# Mutations in a minibinder against a DUF6917 domain protein

The target is a DUF6917 domain-containing protein from Synergistales.

Target sequence: MTSFYSARRAVLGVIVAVMDHERSDRRLCLLDVPSRILKRGEIHEVILTDEEPGEERVVNRAAYVGFVEVTQGGLVIPGDELLIRHNSAGRLLGFDDTHMPNHLNLVIKAQNIASGAKLGIHLDDPVEFVSVQ

Starting binder sequence: ESEEELEEIIEEIEEIIDELGDNLPVIYKEGLSPKKILEILRSVRDDVGVKPSKGVKPPRVIKVKDNRIIIIPPDELEEEEEQ

The two are predicted to dock like this:
């Protein structure tokens, strides 16, 4: 039904921290929620995985991109595309709340995952979450 | 933030920078409050899983400008020292 609703307003942000760390034992526990509202000024963490969660809703392979400060808020829904510097970084898989209430871990499904540093991501790079048709 | 709270925040930031060592993220943006920087660094420490390391204190530059903390990573620090 995504075509009926036309693209939601993009959620925009900028990179405020870049990490260079990867691990294969993280146990990101994806919340069983349909969506989250991100508000302007919030800072959230972006983590890539190439795994599909099973019934336990857990993924272990994590490549850390870094942190994004939201500059235009809105709703993000699993399946939305994440763009960094206008290039696809993957699709939102879900949310891990290890560090709540301070921030969410935004878990992104991607192929050939790598850390933010290895992907060549820089401070102030624009970030967008966009609905997919 | 009171001056006392800011001093406590800076102190904890310095401790985490020492603990992270080579795992320190590239974090430098005018406008980030010291409290937001601390929250990010705490999360990085948790993500990486490093335990506090006593006696290892790599060089760090922490700049405070307009009540903001700017942390320069070692790579960028080398460029500034050439001047």
């Amino acid at each position: 039904m995504t075509s009926f609703y036309s693209a939601r307003r993009a959620v925009l942000g900028v990179i405020v921290a870049v990490m260079d760390h990867e691990r294969s034992d993280r146990r990101l526990c994806l919340l069983d929620v349909p969506s989250r509202i991100l508000k302007r000024g919030e800072i959230h963490e972006v983590i890539l995985t190439d795994e599909e969660p099973g019934e336990e809703r857990v993924v272990n392979r994590a490549a850390y991109v870094g942190f994004v400060e939201v500059t235009q808020g809105g709703l993000v829904i699993p399946g939305d595309e994440l763009l960094i510097r206008h290039n696809s970084a993957g699709r939102l898989l879900g949310f891990d709340d290890t560090h709540m209430p301070n921030h969410l871990n935004l878990v992104i499904k991607a192929q050939n995952i790598a850390s933010g540093a290895k992907l060549g991501i820089h401070l102030d790079d624009p970030v967008e979450f966009v609905s997919v048709q | 933030e009171s001056e006392e709270e800011l001093e406590e925040i800076i102190e904890e930031i310095e401790e985490i920078i020492d603990e992270l060592g080579d795992n320190l993220p590239v974090i430098y943006k005018e406008g980030l409050s010291p409290k937001k920087i601390l929250e990010i660094l705490r999360s990085v420490r948790d993500d990486v899983g490093v335990k506090p390391s006593k006696g290892v204190k790599p060089p760090r530059v922490i700049k405070v400008k307009d009540n903001r903390i700017i942390i320069i990573p070692p790579d960028e620090l080398e460029e500034e020292e050439e001047q």

All structures and binding outcomes here are computed, not measured.

## I40→V and V48→Y

The parent, meaning the best design so far, is initially the starting binder. On its second helix, I40 packs against target I43 and F67, and V48 against target H21. If we introduce I40→V and V48→Y, the prediction is looser binding.

The variant has no reliable pose and is dropped. One side chain shrinks while the other grows, and this pair alone cannot show which matters.

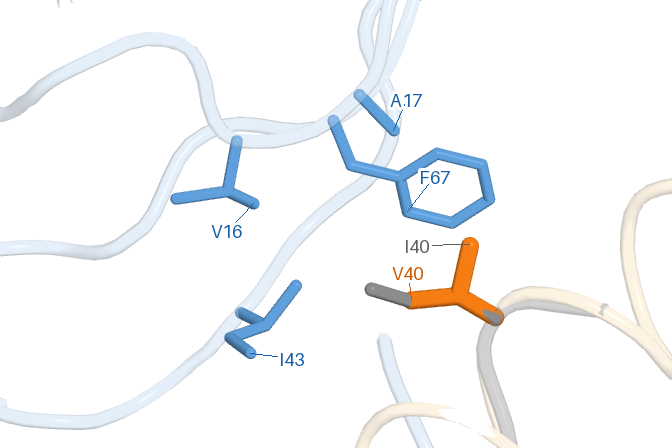
I40→V near target V16, A17, I43 and F67, with the old side chain gray, the new one orange and target residues blue. Each close-up shows one of several predicted models, with close polar atoms joined by dashes; the description keeps to bonds found in a majority of the models.

## S43→T

Binder S43, on the same helix, lies against target F67 and H99. In the S43→T variant, the predicted hold on the target is about the same.

Threonine keeps both contacts and adds target H103, while binder L32 loses target V16. A small hydroxyl-bearing side chain seems to fit either way, and the parent stays.

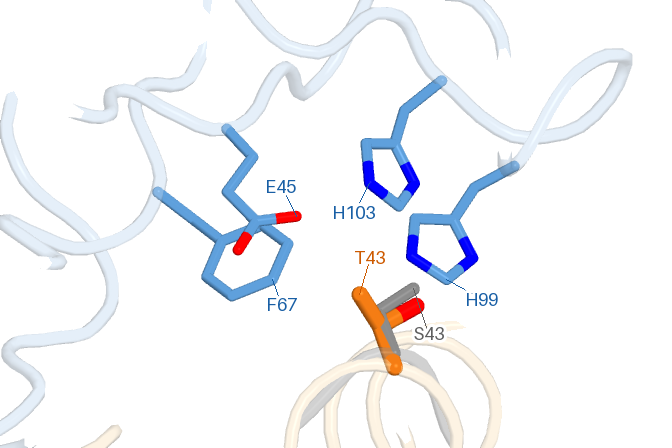
S43→T near target E45, F67, H99 and H103.

## K29→I

Binder K29 sits in the loop after the first strand and touches target V16. With K29→I applied, predicted binding is reduced.

No dependable pose emerges, and the mutation is discarded. Isoleucine might seem a natural partner for valine, but the site may need lysine's reach or positive charge.

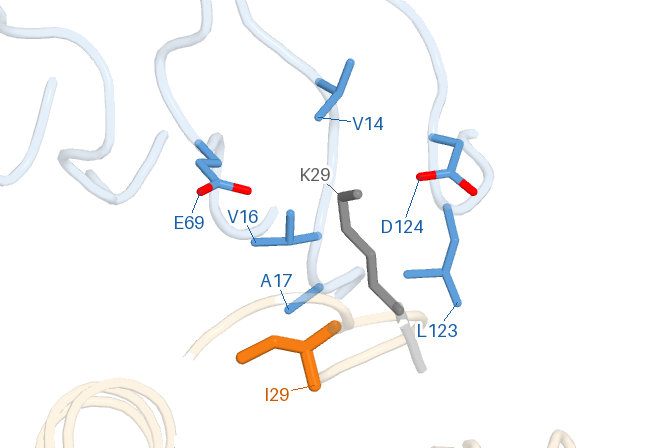
K29→I, laid onto the parent's pose, near target V16, E69, L123 and D124.

## I40→R

Binder I40 meets the nonpolar side chains of target I43 and F67. With I40→R, the binder is predicted to grip the target far worse.

The model cannot place this variant with confidence, and it is dropped. Forcing a long, charged side chain onto a hydrophobic patch is the likely cost.

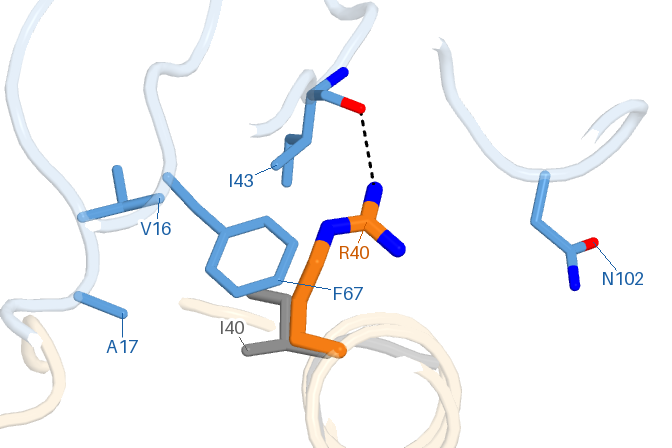
I40→R near target A17, I43, F67 and N102.

## L32→V and I40→L

The binder's loop residue L32 rests on target V16, and its I40 on target I43 and F67. After L32→V and I40→L, the binder is expected to hold on more loosely than the parent.

V32 only grazes target I43, L40 trades target I43 for A17 while keeping F67, and binder K36 also stops packing against target I43. Thinner coverage of that residue may explain the loss, though neither mutation is isolated. Neither is kept.

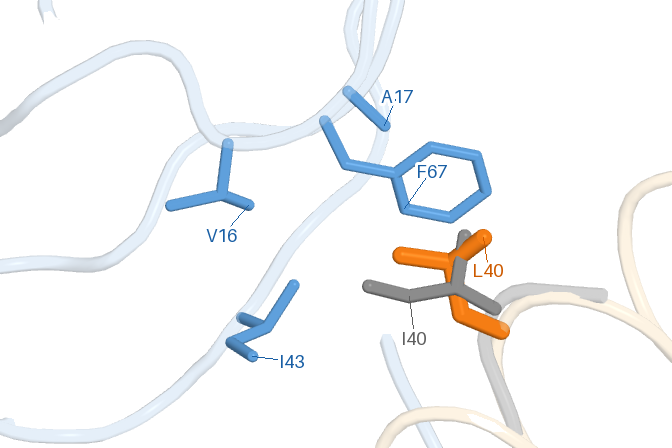
I40→L near target V16, A17, I43 and F67.

## D47→F

Binder D47, late in the second helix, packs against target M19 and Y64, hydrogen-bonds to target H99 and makes a backbone hydrogen bond with target R23. It also sits near the like charge of target E45. If we introduce D47→F, the model shows much looser binding.

The variant lacks a credible pose and is dropped. Phenylalanine removes the charge repulsion, but it cannot hydrogen-bond through its side chain and is probably too bulky here.

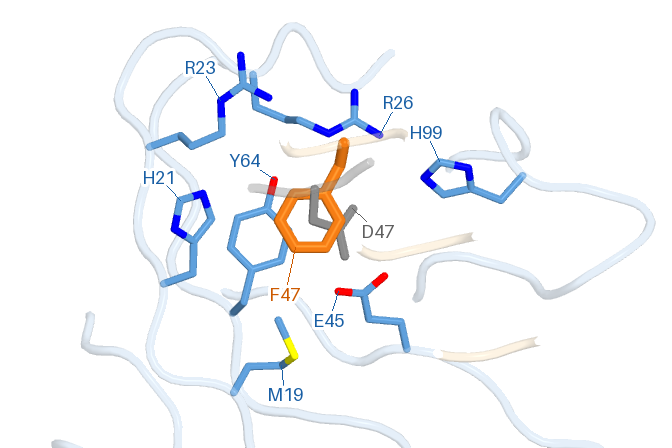
D47→F near target M19, R23, E45, Y64 and H99.

## K36→F and S43→N

On the second helix, binder K36 hydrogen-bonds to the backbone of target G41 and packs against target I43, while binder S43 touches target F67 and H99. In the K36→F and S43→N variant, the computed hold is weaker.

F36 keeps the packing but loses the hydrogen bond, and N43 keeps target F67 but exchanges H99 for H103. Either change could be responsible, and the parent stays.

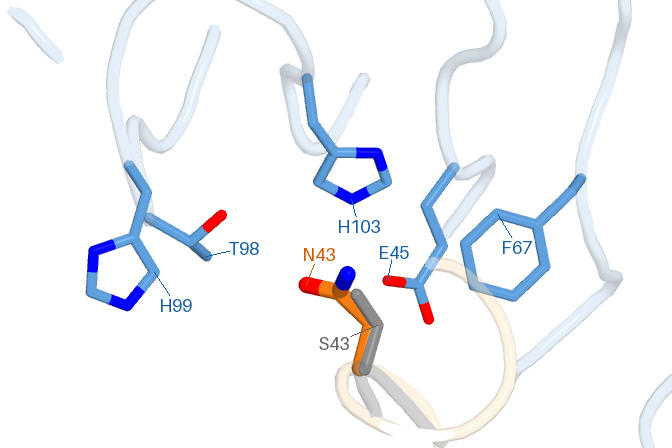
S43→N near target E45, F67, H99 and H103.

## V44→F

Binder V44 faces target M19 and F67 from the second helix. With V44→F applied, binding is predicted to be reduced.

Phenylalanine touches the same residues. Binder S43 gains hydrogen bonds to target E45 and H99, while binder L32 loses target V16. The contacts do not clearly explain the result, although the ring may be too large to let the helix sit well. The mutation is not kept.

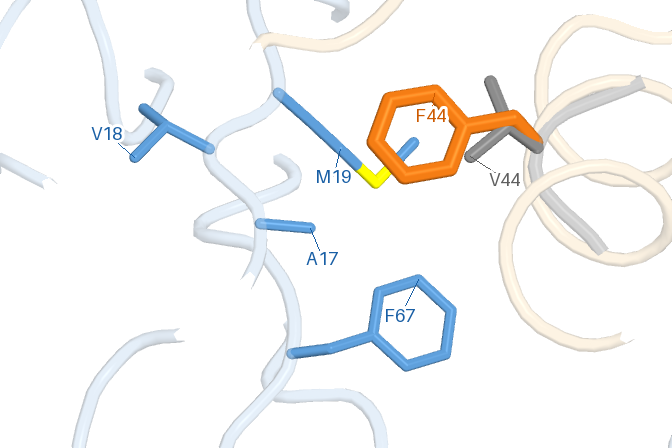
V44→F near target A17, V18, M19 and F67.

## I27→L

Binder I27, in the first strand, lies against target A17. With I27→L, the modelled grip is about the same.

Leucine makes the same contact, so exchanging these similarly sized hydrophobic residues appears to change little. The parent stays.

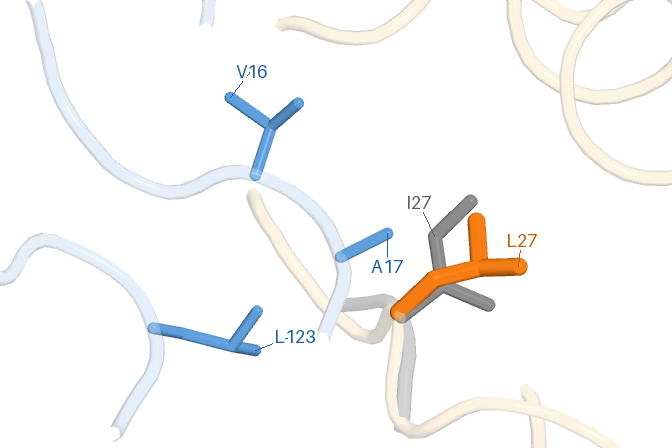
I27→L near target V16, A17 and L123.

## L32→S

Binder L32 reaches target V16 from its loop. After L32→S, the binder is expected to hold on about as tightly as the parent, which is retained.

Serine makes no lasting target contact, so leucine's packing seems dispensable. That casts some suspicion on I40→L in the earlier pairing with L32→V.

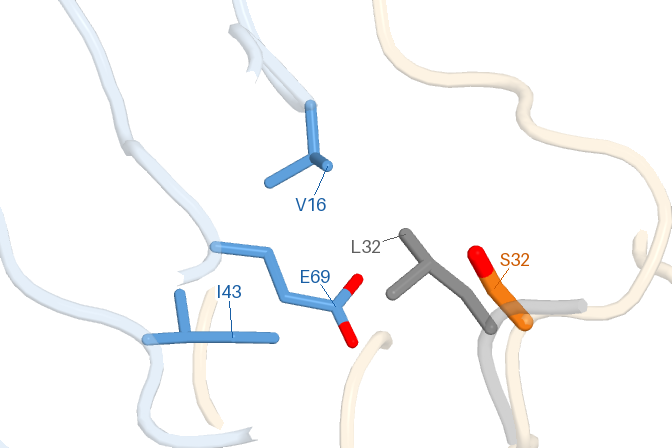
L32→S near target V16, I43 and E69.

## I40→V

Here binder I40, which touches target I43 and F67, changes alone. If we introduce I40→V, the prediction is steady binding.

Valine keeps target F67, and binder L32 picks up target I43. A smaller beta-branched residue appears sufficient, which points to V48→Y, alone or in combination, as the trouble in the first variant. The parent stays.

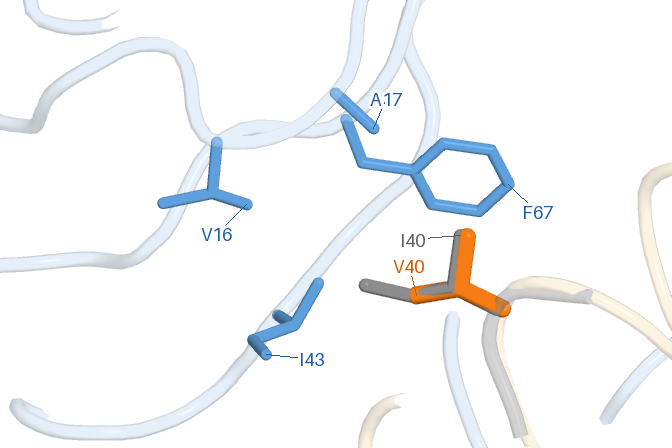
I40→V near target V16, A17, I43 and F67.

## I40→L and D47→S

Binder I40 covers target I43 and F67, while binder D47 engages target M19, R23, Y64 and H99, close to E45. In the I40→L and D47→S variant, the predicted hold is weaker.

L40 again shifts to target A17 and F67. S47 hydrogen-bonds to target E45 but gives up the aspartate's other contacts. Binder S43 gains target H103, and binder L32 loses target V16. Relieving the repulsion apparently does not offset the losses, which could stem from either mutation. Both are dropped.

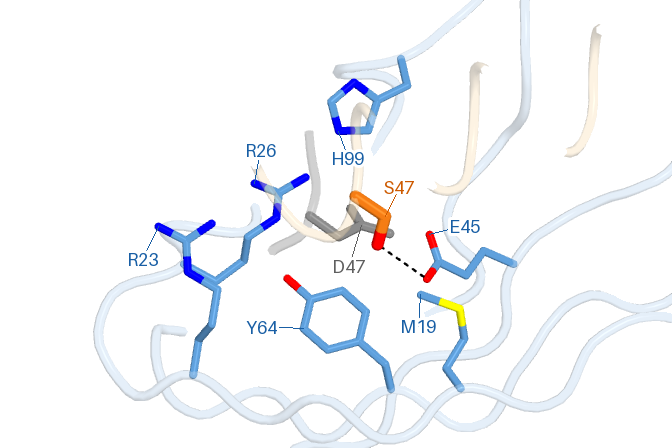
D47→S near target M19, R23, E45, Y64 and H99.

## I40→F and D47→E

This variant enlarges both binder I40, beside target I43 and F67, and binder D47, among target M19, R23, Y64 and H99. With I40→F and D47→E applied, predicted binding is sharply reduced.

No trustworthy pose is found, and neither mutation is kept. Glutamate preserves the charge but is longer, and phenylalanine is bulkier than isoleucine, so crowding is plausible at either site.

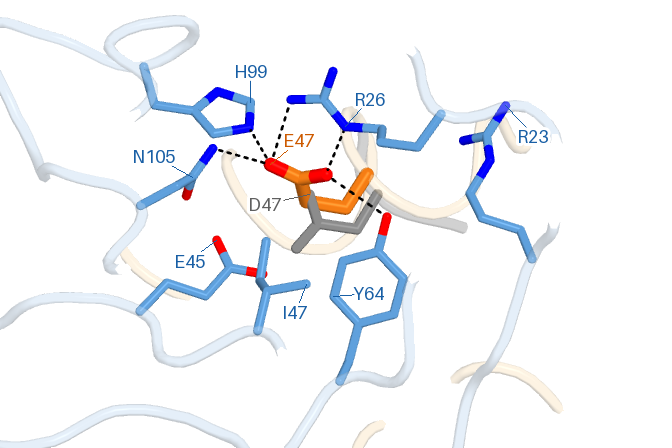
D47→E near target R23, R26, E45, Y64 and H99.

## L32→A and V44→R

Binder L32 contacts target V16, and binder V44 contacts target M19 and F67. With L32→A and V44→R, the binder is predicted to grip far worse.

The pose is uncertain and the variant is discarded. Since position 32 tolerates serine, the likelier cause is arginine's size and charge against a nonpolar surface.

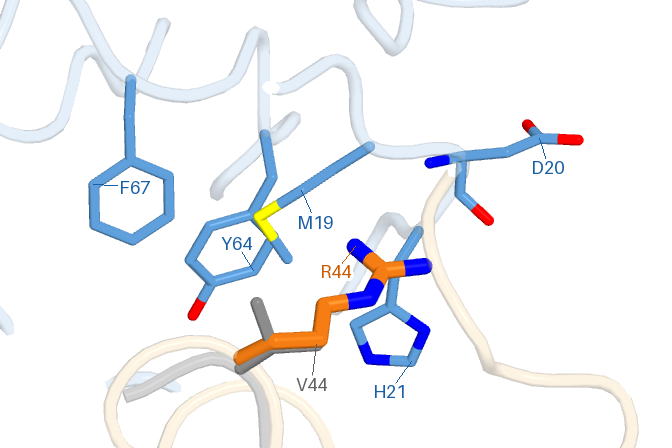
V44→R, laid onto the parent's pose, near target M19, H21, Y64 and F67.

## V26→D

Binder V26, in the first strand, makes a backbone-to-backbone hydrogen bond with target V18 and packs against target L123. After V26→D, the binder is expected to hold on more loosely than the parent.

Both contacts survive, so the cause may lie in the chemistry. Aspartate is a poor strand former, and its charge is costly to shield from water beside a leucine. Valine stays.

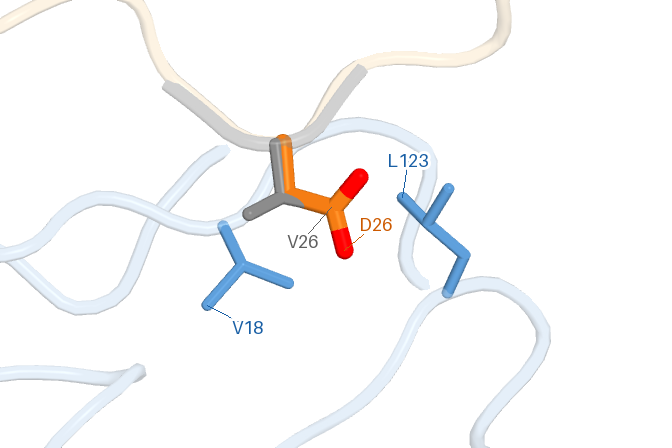
V26→D near target V18 and L123.

## D47→Y

Binder D47 combines packing on target M19 and Y64 with hydrogen bonds to target R23 and H99. If we introduce D47→Y, the model shows much looser binding.

As with phenylalanine, there is no convincing pose. Adding a hydroxyl does not rescue the ring, which supports bulk as the problem. The mutation is dropped.

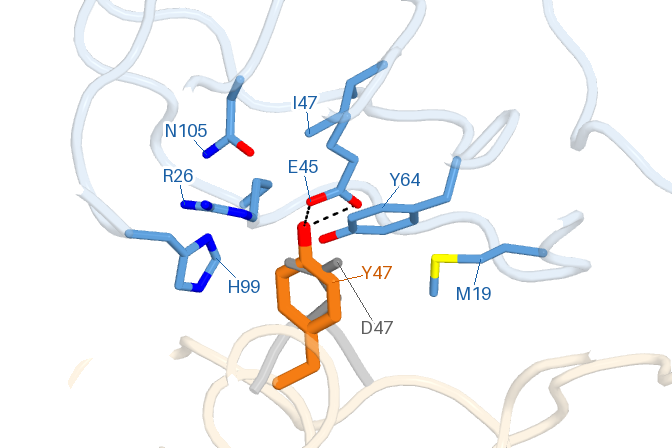
D47→Y near target M19, R26, E45, Y64 and H99.

## I27→W and E39→D

The binder's strand residue I27 touches target A17, and its helix residue E39 touches target N102. In the I27→W and E39→D variant, the predicted hold is far stronger, making this the new parent.

D39 keeps the same partner, but the strand shifts register. W27 takes over the backbone hydrogen bond with target V18 from binder V26 and packs against target V18, D20 and A117. Binder V26 moves from target L123 to M19, binder Y28 reaches target A17, and binder P25 gains a backbone hydrogen bond with target D20. This longer strand pairing plausibly explains the gain, though neither mutation is tested alone.

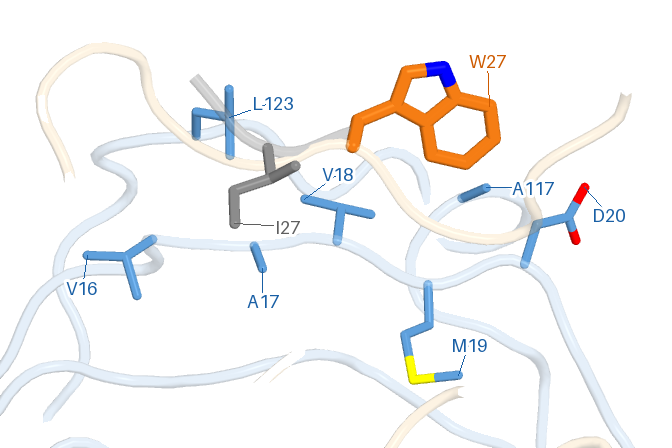
I27→W near target A17, V18, M19, D20, A117 and L123.

## W27→T

In the new parent, binder W27 pairs with the backbone of target V18 and lies against target V18, D20 and A117. With W27→T applied, predicted binding is enhanced, and this variant becomes the parent.

Threonine gives up the ring's packing but keeps the backbone bond, and binder K29 gains target L123. The strand pairing therefore seems to matter more than the ring. Threonine favors strands and, being small and polar, may suit a partly exposed position.

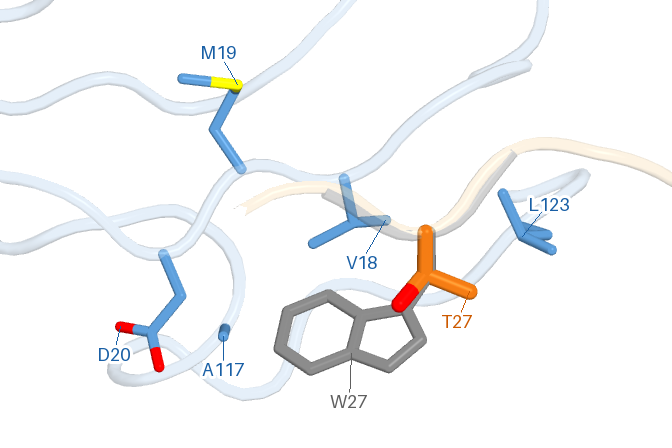
W27→T near target V18, M19, D20, A117 and L123.

## D39→L and G49→W

Binder D39 rests against target N102, while binder G49, in the loop after the second helix, only brushes target R23. With D39→L and G49→W, the modelled grip is worse.

L39 adds target I43 and H103 to its partners, and W49 finds no stable contact. The extra packing does not explain the loss. Glycine's flexibility or aspartate's polarity may matter, and both mutations are dropped.

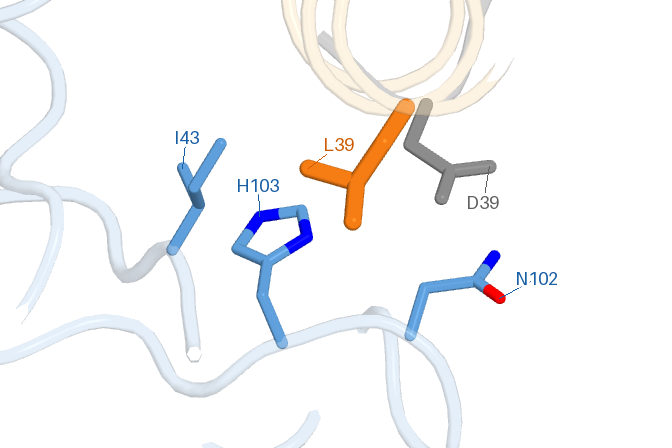
D39→L near target I43, N102 and H103.

## The final design

The best design carries I27→T and E39→D relative to the start. It is predicted to bind far better, with a confidently modelled interface.

Final binder sequence: ESEEELEEIIEEIEEIIDELGDNLPVTYKEGLSPKKILDILRSVRDDVGVKPSKGVKPPRVIKVKDNRIIIIPPDELEEEEEQ

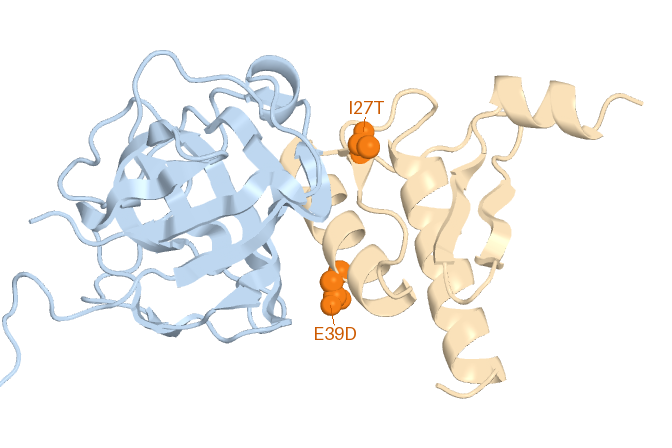
The whole final complex, with the target pale blue, the binder pale orange and side chains that differ from the start as orange spheres.

## What the target wants

The predictions favor a binder that pairs a strand with the target's own, through backbone hydrogen bonds from binder P25, T27 and K29 to target D20, V18 and V16, respectively. Position 26 does better with valine than aspartate, and in this register position 27 prefers threonine to tryptophan. Lysine is favored at 29, where it ends up forming a salt bridge with target D124. Binder K36 forms another with target E69, though it is never changed alone.

On the helix, the predictions favor compact hydrophobic residues over target A17, M19 and F67: isoleucine or valine at 40, and valine at 44. Valine at 48, against target H21, also looks worth keeping. Position 43 suits serine or threonine, and the final serine hydrogen-bonds to target E45, H99 and H103. Binder D46 hydrogen-bonds to target R23 and H99, and aspartate remains the choice at 47 despite nearby target E45. Aspartate at 39 accompanies the largest predicted gain, while position 32 appears forgiving.

The predictions argue against arginine at 40 and probably 44, and against aromatic rings at 44, 47 and probably 48. These preferences come from before the strand shift, but they suggest that extra bulk on this face of the helix is a poor route to tighter predicted binding.